# A nanobody against a Gemmatimonadota heavy metal-binding protein

The nanobody covers a largely hydrophobic helix, the exposed edge of a neighbouring strand and the adjoining loops of its target, a heavy metal-binding protein from Gemmatimonadota. All structures and binding outcomes here come from computation, not measurement.

Target sequence: MPRQRIHVQLDGLVAVHAVRAVWTALGAVPGVLSAEVTMQGAVLEVEGDLDRPALDAALDAAGVSVRSIRVEARVLPIL

Starting nanobody: QVQLQESGGGLVQAGGSLRLSCAAAGRTDSISLMGWFRQAPGKEREFVGTMDLRDGSTYYADSVKGRFIISRDNAKNTVYLQMNSLKPEDTAVYYCAAASGRGDSFRFSFYWGQGTQVTVSS

Here is the predicted structure of the unmutated complex.
């Protein structure tokens, strides 16, 4: 399965969110292998395609909405 | 980066027990939490339990509380999930999970392993 690196801008993230609440929400999104989370958003490593409806639903339960998504282009070395 | 490797999955009868292991490798010095998620057929991956590696305190999902116990090997970056009184509804792929980072900056990194199958037959 190809991996994708996805940059997500988030609204509604506040310092009071428990680490476990964010961890649990992102853990429910299919194919997420890892995530780096800040107050501004997240960078996800996903195996396969991102299930955007699942991401939205999981984060909505925590009071967080997705403002924008950017799939990072993979640059291969020039031979 | 942190790499997680689960082991110990298998087939077990209802009422039985099974112990899962997870070894962490890579940049493990910043890991503050280790624990477990699971994904049953047709369901979302869900949180099972976690241990804070600094003080050993644990936290469990209600569905497994009292039946599952997280422990660790102090000499290794390894955590265990002892699963007792297993039920058919515990059938799932079990994922080791880790979190790194500390509070002031609200910066966390989350990792999940590749999973190990646990099947509980009635």
């Amino acid at each position: 399965m190809p991996r994708q690196r996805i940059h997500v801008q988030l609204d509604g993230l506040v310092a009071v969110h428990a680490v476990r609440a964010v961890w649990t929400a992102l853990g429910a999104v299919p194919g997420v292998l890892s995530a780096e989370v800040t107050m501004q958003g997240a960078v996800l490593e996903v195996e396969g395609d991102l299930d955007r409806p699942a991401l939205d639903a999981a984060l909505d339960a925590a009071g967080v909405s997705v403002r924008s998504i950017r799939v990072e282009a993979r640059v291969l070395p020039i031979l | 980066q942190v790499q997680l490797q689960e082991s110990g999955g298998g087939l077990v009868q209802a009422g039985g027990s099974l112990r899962l292991s997870c070894a962490a490798a890579g940049r493990t010095d910043s890991i503050s939490l280790m624990g477990w998620f699971r994904q049953a057929p047709g369901k979302e991956r869900e949180f099972v339990g976690t241990m804070d590696l600094r003080d050993g305190s644990t936290y469990y999902a209600d569905s497994v509380k009292g039946r599952f116990i997280i422990s660790r090997d102090n000499a290794k970056n390894t955590v265990y999930l002892q699963m007792n009184s297993l039920k058919p509804e515990d059938t799932a792929v079990y994922y080791c999970a880790a979190a790194s980072g500390r509070g002031d900056s609200f910066r966390f990194s989350f990792y999940w392993g590749q999973g190990t199958q646990v099947t509980v037959s009635s």

Numbering is sequential along each chain, without an antibody scheme. The binder's framework residues F37, F47 and W112 lie against the target helix around W23 and T24, while its CDR3 forms backbone hydrogen bonds with target strand residues A35 and V37.

## A98E+F106V+F110K+Y111K

Binder A98 grazes target W23, F106 covers the loops, F110 sits between helix and strand, and Y111 touches target S34. These substitutions push predicted binding sharply below the starting design, leaving no reliable pose. Burying lysine in F110's hydrophobic site is one likely cost.

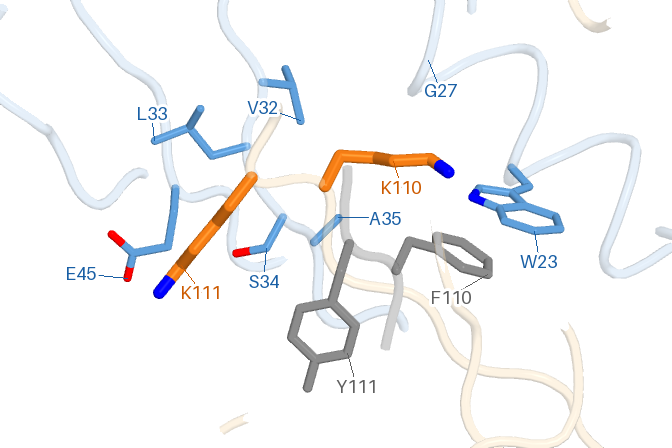
F110K+Y111K overlaid on the earlier pose near target W23 and S34, with old side chains gray, new ones orange and target residues blue. The close-ups each come from a single predicted structure, whose polar contacts are dashed; the text counts only contacts that most of the models share.

## A99P+S105W+F108G

Binder A99 touches target W23, S105 has no lasting contact, and F108 meets target V19 and V37. The predicted effect is strongly unfavorable, and the binder's placement is uncertain. Proline and glycine may both disturb CDR3's shape.

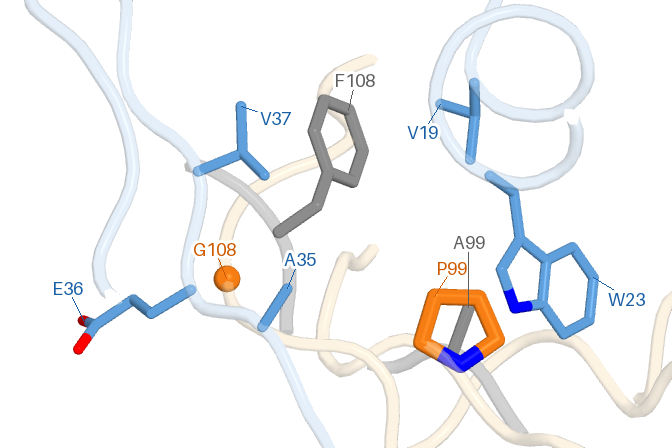
F108G+A99P overlaid on the earlier pose near target V19, W23 and V37.

## F106T+S109T

Binder F106 rests on target L13, A15, T38 and M39, while S109 brushes the strand. Relative to the start, the modelled association weakens. Binder T109 gains contact with target E36, but T106 hardly reaches the loops, suggesting that they need a larger side chain.

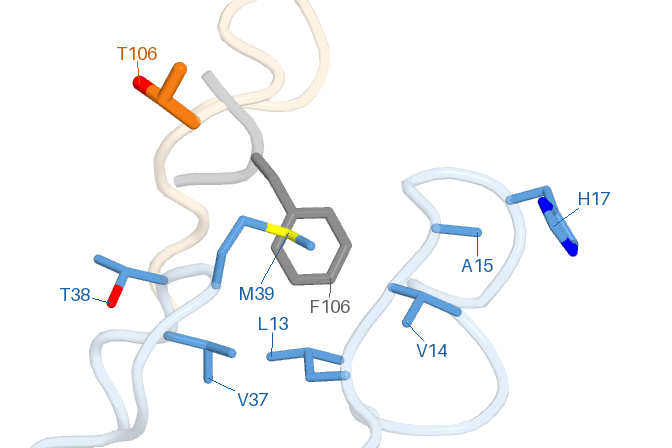
F106T beside target L13, A15, T38 and M39.

## A98V+F108Y

Binder A98 grazes target W23, and F108 touches target V19 while pairing with V37's backbone. This form is predicted to grip more tightly and becomes the best design so far. Both positions keep their contacts; binder T50 gains target W23, and F106 loses target T38. These shifts do not clearly explain the gain.

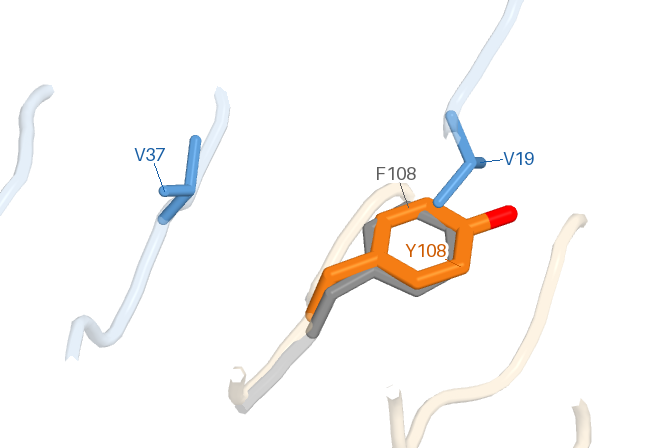
F108Y beside target V19 and V37.

## L33R+F106W+R107G+S109R

Binder L33, F106 and R107 touch target W23, M39 and T38 respectively, and S109 skims the strand. Versus the best design so far, this one is predicted to bind better and is carried forward. Binder R109 forms a salt bridge with target E36, R33 adds target V19, W106 keeps target M39, and G107 makes little contact. The charge pairing plausibly helps, though it is not tested alone.

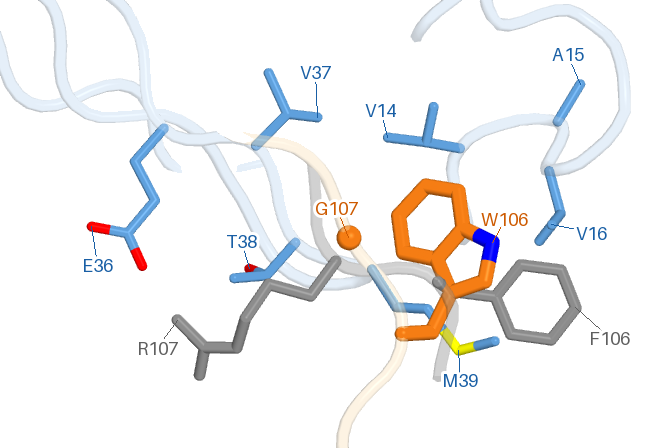
F106W+R107G beside target V37, T38 and M39.

## G35R+V98I

Binder G35 and V98 both lightly touch target W23. The prediction places this design far below the best so far, without a dependable pose. Position 35 probably lacks room for arginine.

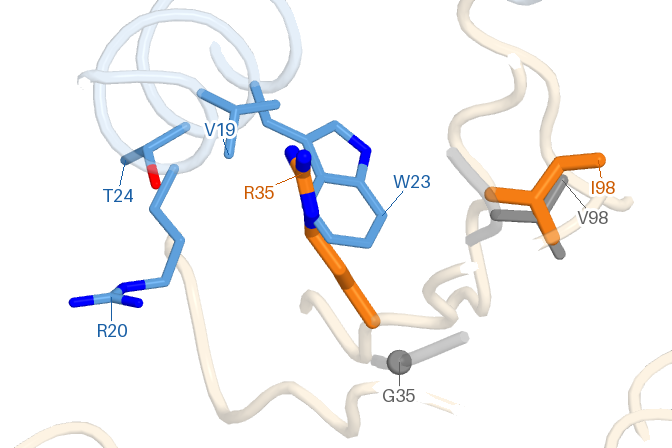
G35R+V98I overlaid on the earlier pose near target W23 and T24.

## W106F+Y108G

Binder W106 touches target M39, and Y108 meets target V19 and V37. The pair drives computed binding steeply downward, and no clear pose emerges. Since earlier designs accommodate F106, suspicion falls on glycine, which removes a ring and may loosen the strand pairing.

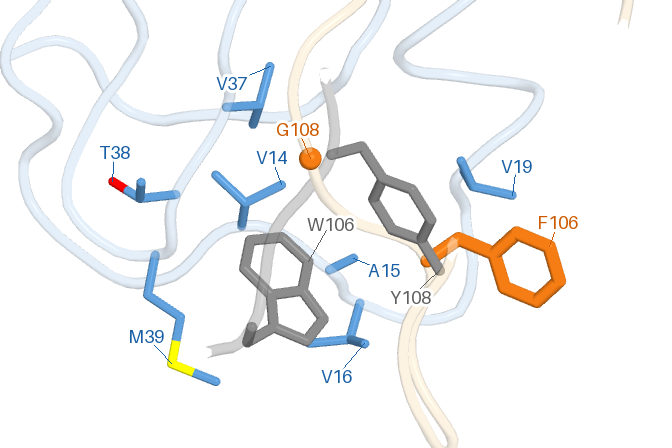
W106F+Y108G overlaid on the earlier pose near target V19, V37 and M39.

## R33F+A97Y+R109A+Y111V

Binder R33 and A97 lie against target W23, R109 pairs with target E36, and Y111 touches target S34. The modelled effect is very unfavorable, with no settled pose. Alanine cannot form the salt bridge, and tyrosine may crowd the helix.

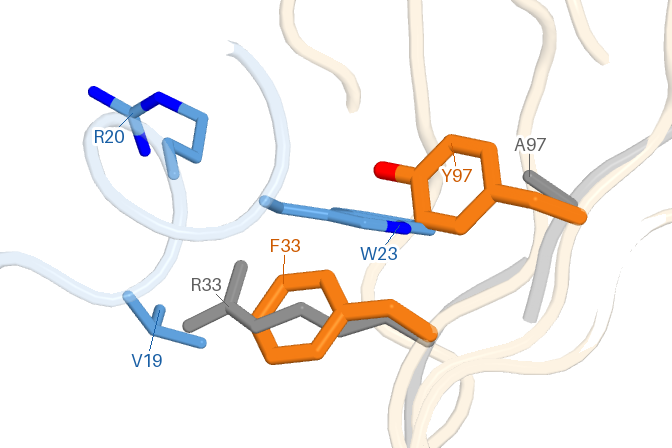
R33F+A97Y overlaid on the earlier pose near target V19, R20 and W23.

## M34T+A97V+R109G+Y111N

Binder M34 grazes target W23, A97 rests on it, and R109 and Y111 contact the strand. The predicted association is much weaker than for the best design so far, and the pose is unresolved. Lost charge pairing and a floppier CDR3 could both contribute.

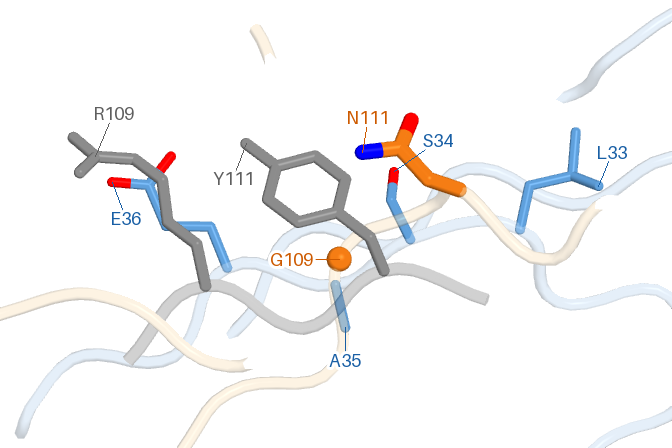
R109G+Y111N overlaid on the earlier pose near target S34 and E36.

## Y59P+A97K+Y108W+F110M

Binder Y59 touches target R20, A97 touches target W23, and Y108 and F110 span helix and strand. This form is expected to grip far less tightly and cannot be placed reliably. Proline in a binder strand and lysine in a tight space are both plausible causes.

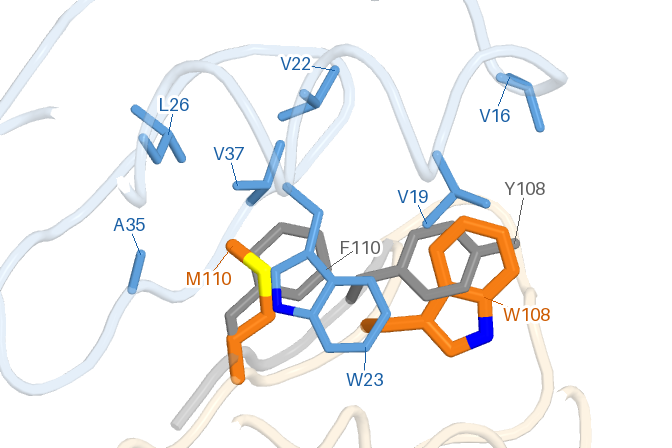
F110M+Y108W overlaid on the earlier pose near target V19, W23 and V37.

## S32I+R33L+A99L

Binder S32 has no persistent contact, R33 touches target V19 and W23, and A99 touches target W23. This design binds better in the model and becomes the best so far. Binder L33 now meets target R20 and W23, L99 spans target V19 and W23, and V98's backbone hydrogen-bonds to that tryptophan. Binder I32 still makes no steady contact, so fuller hydrophobic cover of the helix is the likeliest explanation.

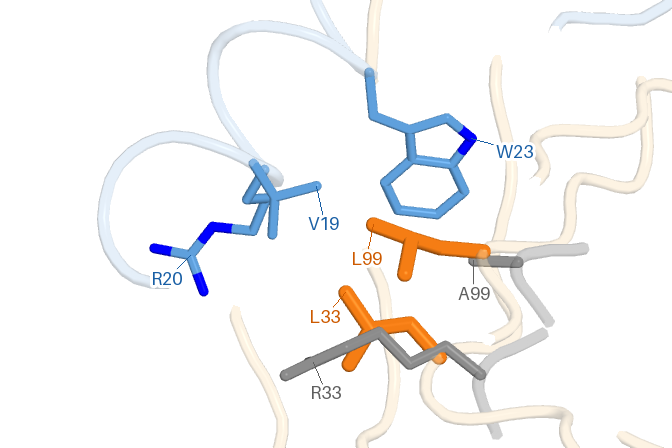
R33L+A99L beside target V19, R20 and W23.

## T50V+R102N+R109Y

Binder T50 touches target W23, while R102 and R109 both form salt bridges with target E36. The computed result falls far below the best design so far, with no trustworthy pose. Removing both positive partners of the glutamate is probably costly.

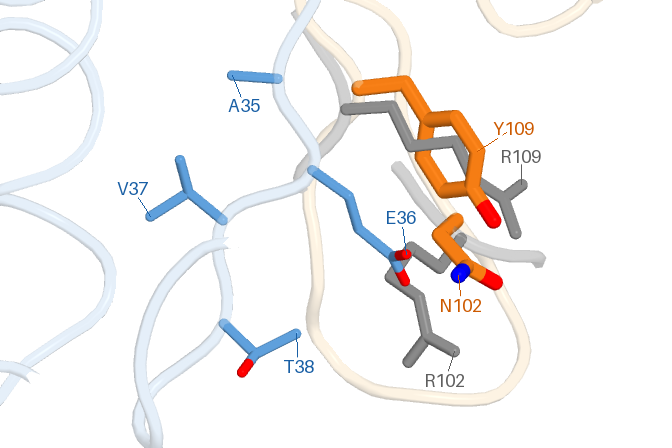
R109Y+R102N beside target E36 and T38.

## Y108G+R109S

Binder Y108 lies against target V19 and V37, and R109 pairs with target E36. These substitutions send predicted binding sharply downward and leave the pose uncertain. Earlier designs dock with S109, which again casts suspicion on glycine at 108.

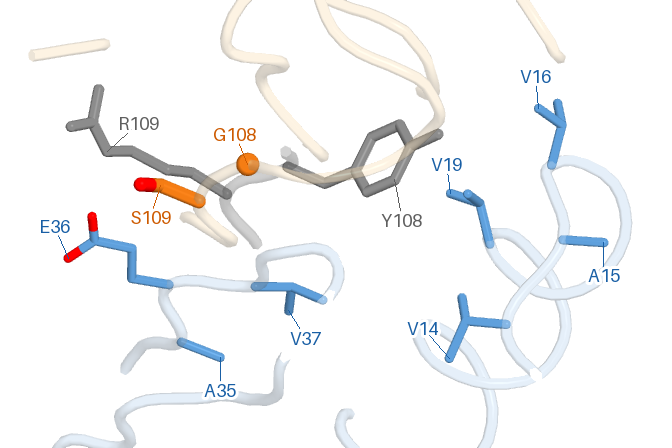
Y108G+R109S beside target V19, E36 and V37.

## A97Q+R102H+W106E

Binder A97 touches target W23, R102 pairs with target E36, and W106 covers the loop patch around target L13 and M39. The expected effect is severely unfavorable, with no well-defined complex. Glutamate seems ill-suited to that mostly nonpolar patch, though the other substitutions may also hurt.

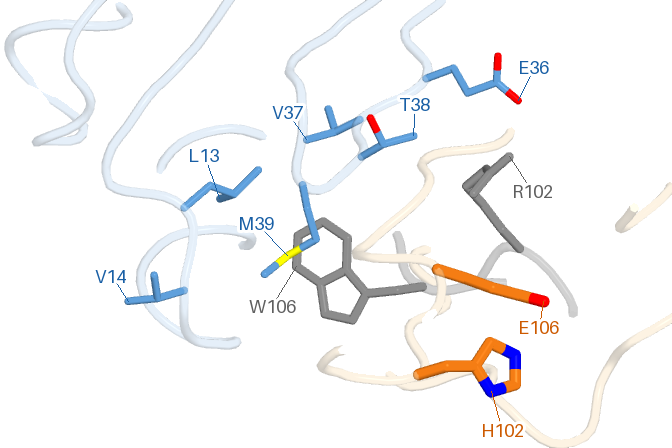
W106E+R102H beside target L13, E36 and M39.

## L99A+Y108F+R109S

Binder L99 covers target V19 and W23, Y108 meets target V19 and V37, and R109 pairs with target E36. Restoring the starting residues weakens the modelled association. Binder F108 keeps the tyrosine's contacts, but A99 no longer reaches target V19, and both the salt bridge from 109 and V98's hydrogen bond disappear. Those losses probably explain the decline.

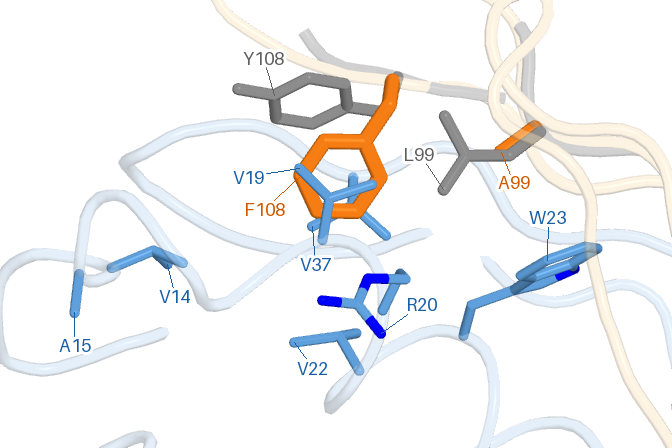
Y108F+L99A beside target V19, W23 and V37.

## L99S+R109H+F110D

Binder L99 lies on the helix, R109 pairs with target E36, and F110 fills the groove lined by target V22, L26 and A35. This form has a far looser predicted grip and no reliable pose. Polar replacements likely forfeit hydrophobic packing, and aspartate is especially costly to bury.

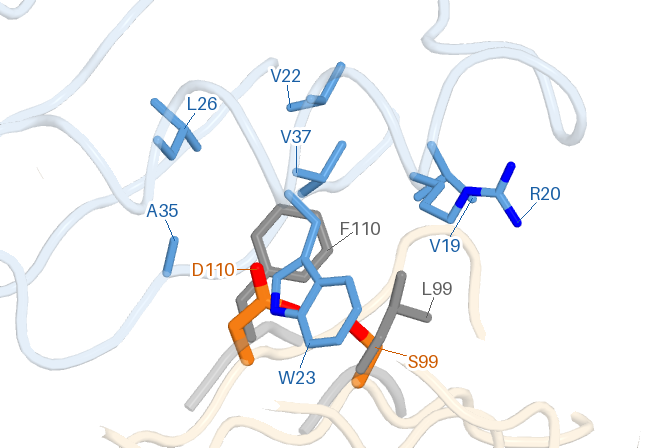
F110D+L99S overlaid on the earlier pose near target V22, W23 and L26.

## L99P+R109Y

Binder L99 touches target V19 and W23, and R109 engages target E36. Versus the best design so far, this one is predicted to bind much worse, its position unresolved. Proline may distort the backbone beside V98's hydrogen bond, while tyrosine supplies no positive charge.

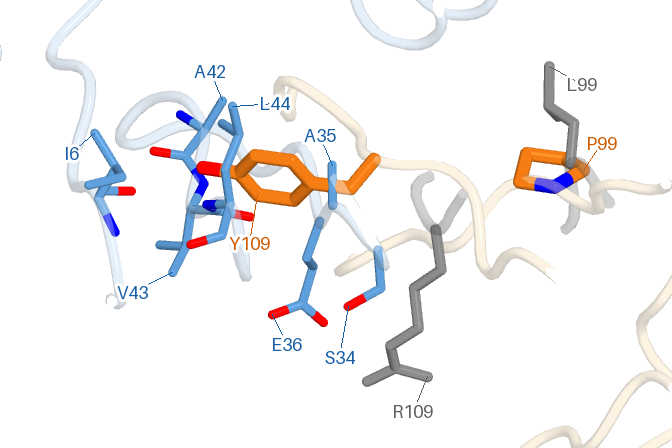
L99P+R109Y overlaid on the earlier pose near target S34, A35 and E36.

## L99G+F110W

Binder L99 and F110 both contact target V19 and W23. Modelling puts this design far beneath the best so far, without a convincing pose. Tryptophan may overfill the groove, but its effect cannot be separated from losing the leucine.

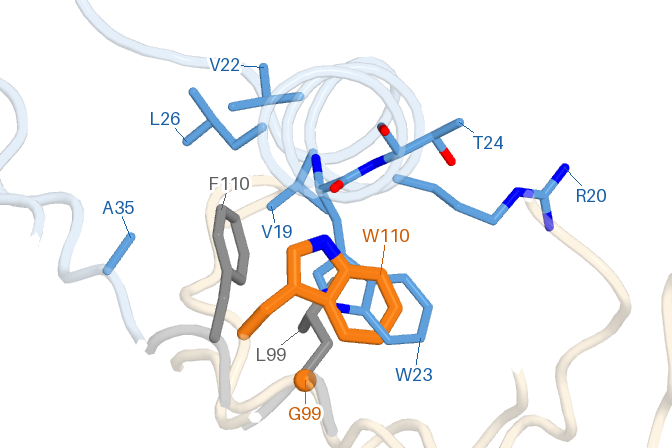
F110W+L99G overlaid on the earlier pose near target V19, W23 and L26.

## V98G+Y108F

Binder V98 hydrogen-bonds through its backbone to target W23, and Y108 rests on target V19 and V37. The pair pushes predicted binding far downward, although a pose remains. Binder G98 loses the hydrogen bond, F108 keeps only its backbone pairing, and contacts elsewhere with target R20, A28 and V32 drop out. Since F108 packs normally in other designs, glycine may be loosening the base of CDR3.

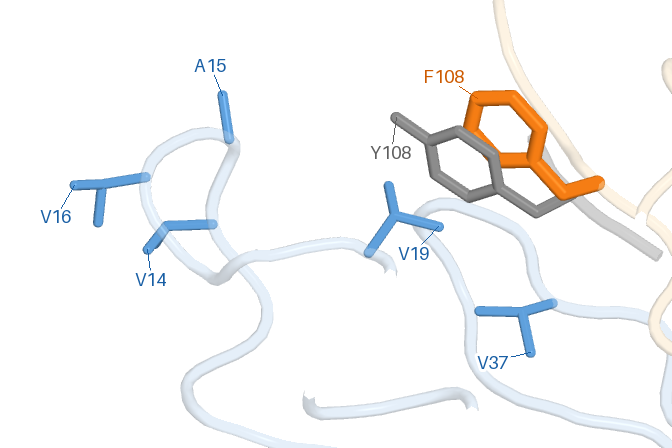
Y108F beside target V19 and V37.

## S32I+A98V+A99L+F106W+R107G+F108Y+S109R

The best design overall is the one reached with S32I+R33L+A99L, which returns binder position 33 to its original leucine. It is predicted to bind far better than the start, with a confidently modelled interface.

Final nanobody: QVQLQESGGGLVQAGGSLRLSCAAAGRTDSIILMGWFRQAPGKEREFVGTMDLRDGSTYYADSVKGRFIISRDNAKNTVYLQMNSLKPEDTAVYYCAVLSGRGDSWGYRFYWGQGTQVTVSS

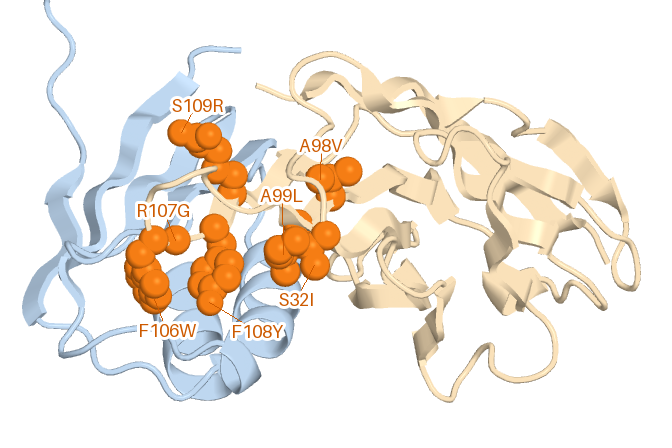
The final complex, with the target pale blue, the binder pale orange and side chains that differ from the start as orange spheres.

## What the target wants

The predictions favor hydrophobic cover around target W23 and V19, supplied by binder L33, F37, A97, L99 and W112, with valine at 98. Binder F110 fills the groove between helix and strand, and the backbones of Y108, F110 and W112 pair with the strand edge. The loops around target M39 appear to suit a large aromatic at binder 106, and target E36 favors arginine partners at binder 102 and 109.

The predictions disfavor designs with charge at binder 110, small polar or acidic residues at 106, larger side chains at 35 or 97, proline at 99, or glycine at 98, 99 or 108. Every design combines substitutions, so these preferences for individual positions remain inferences.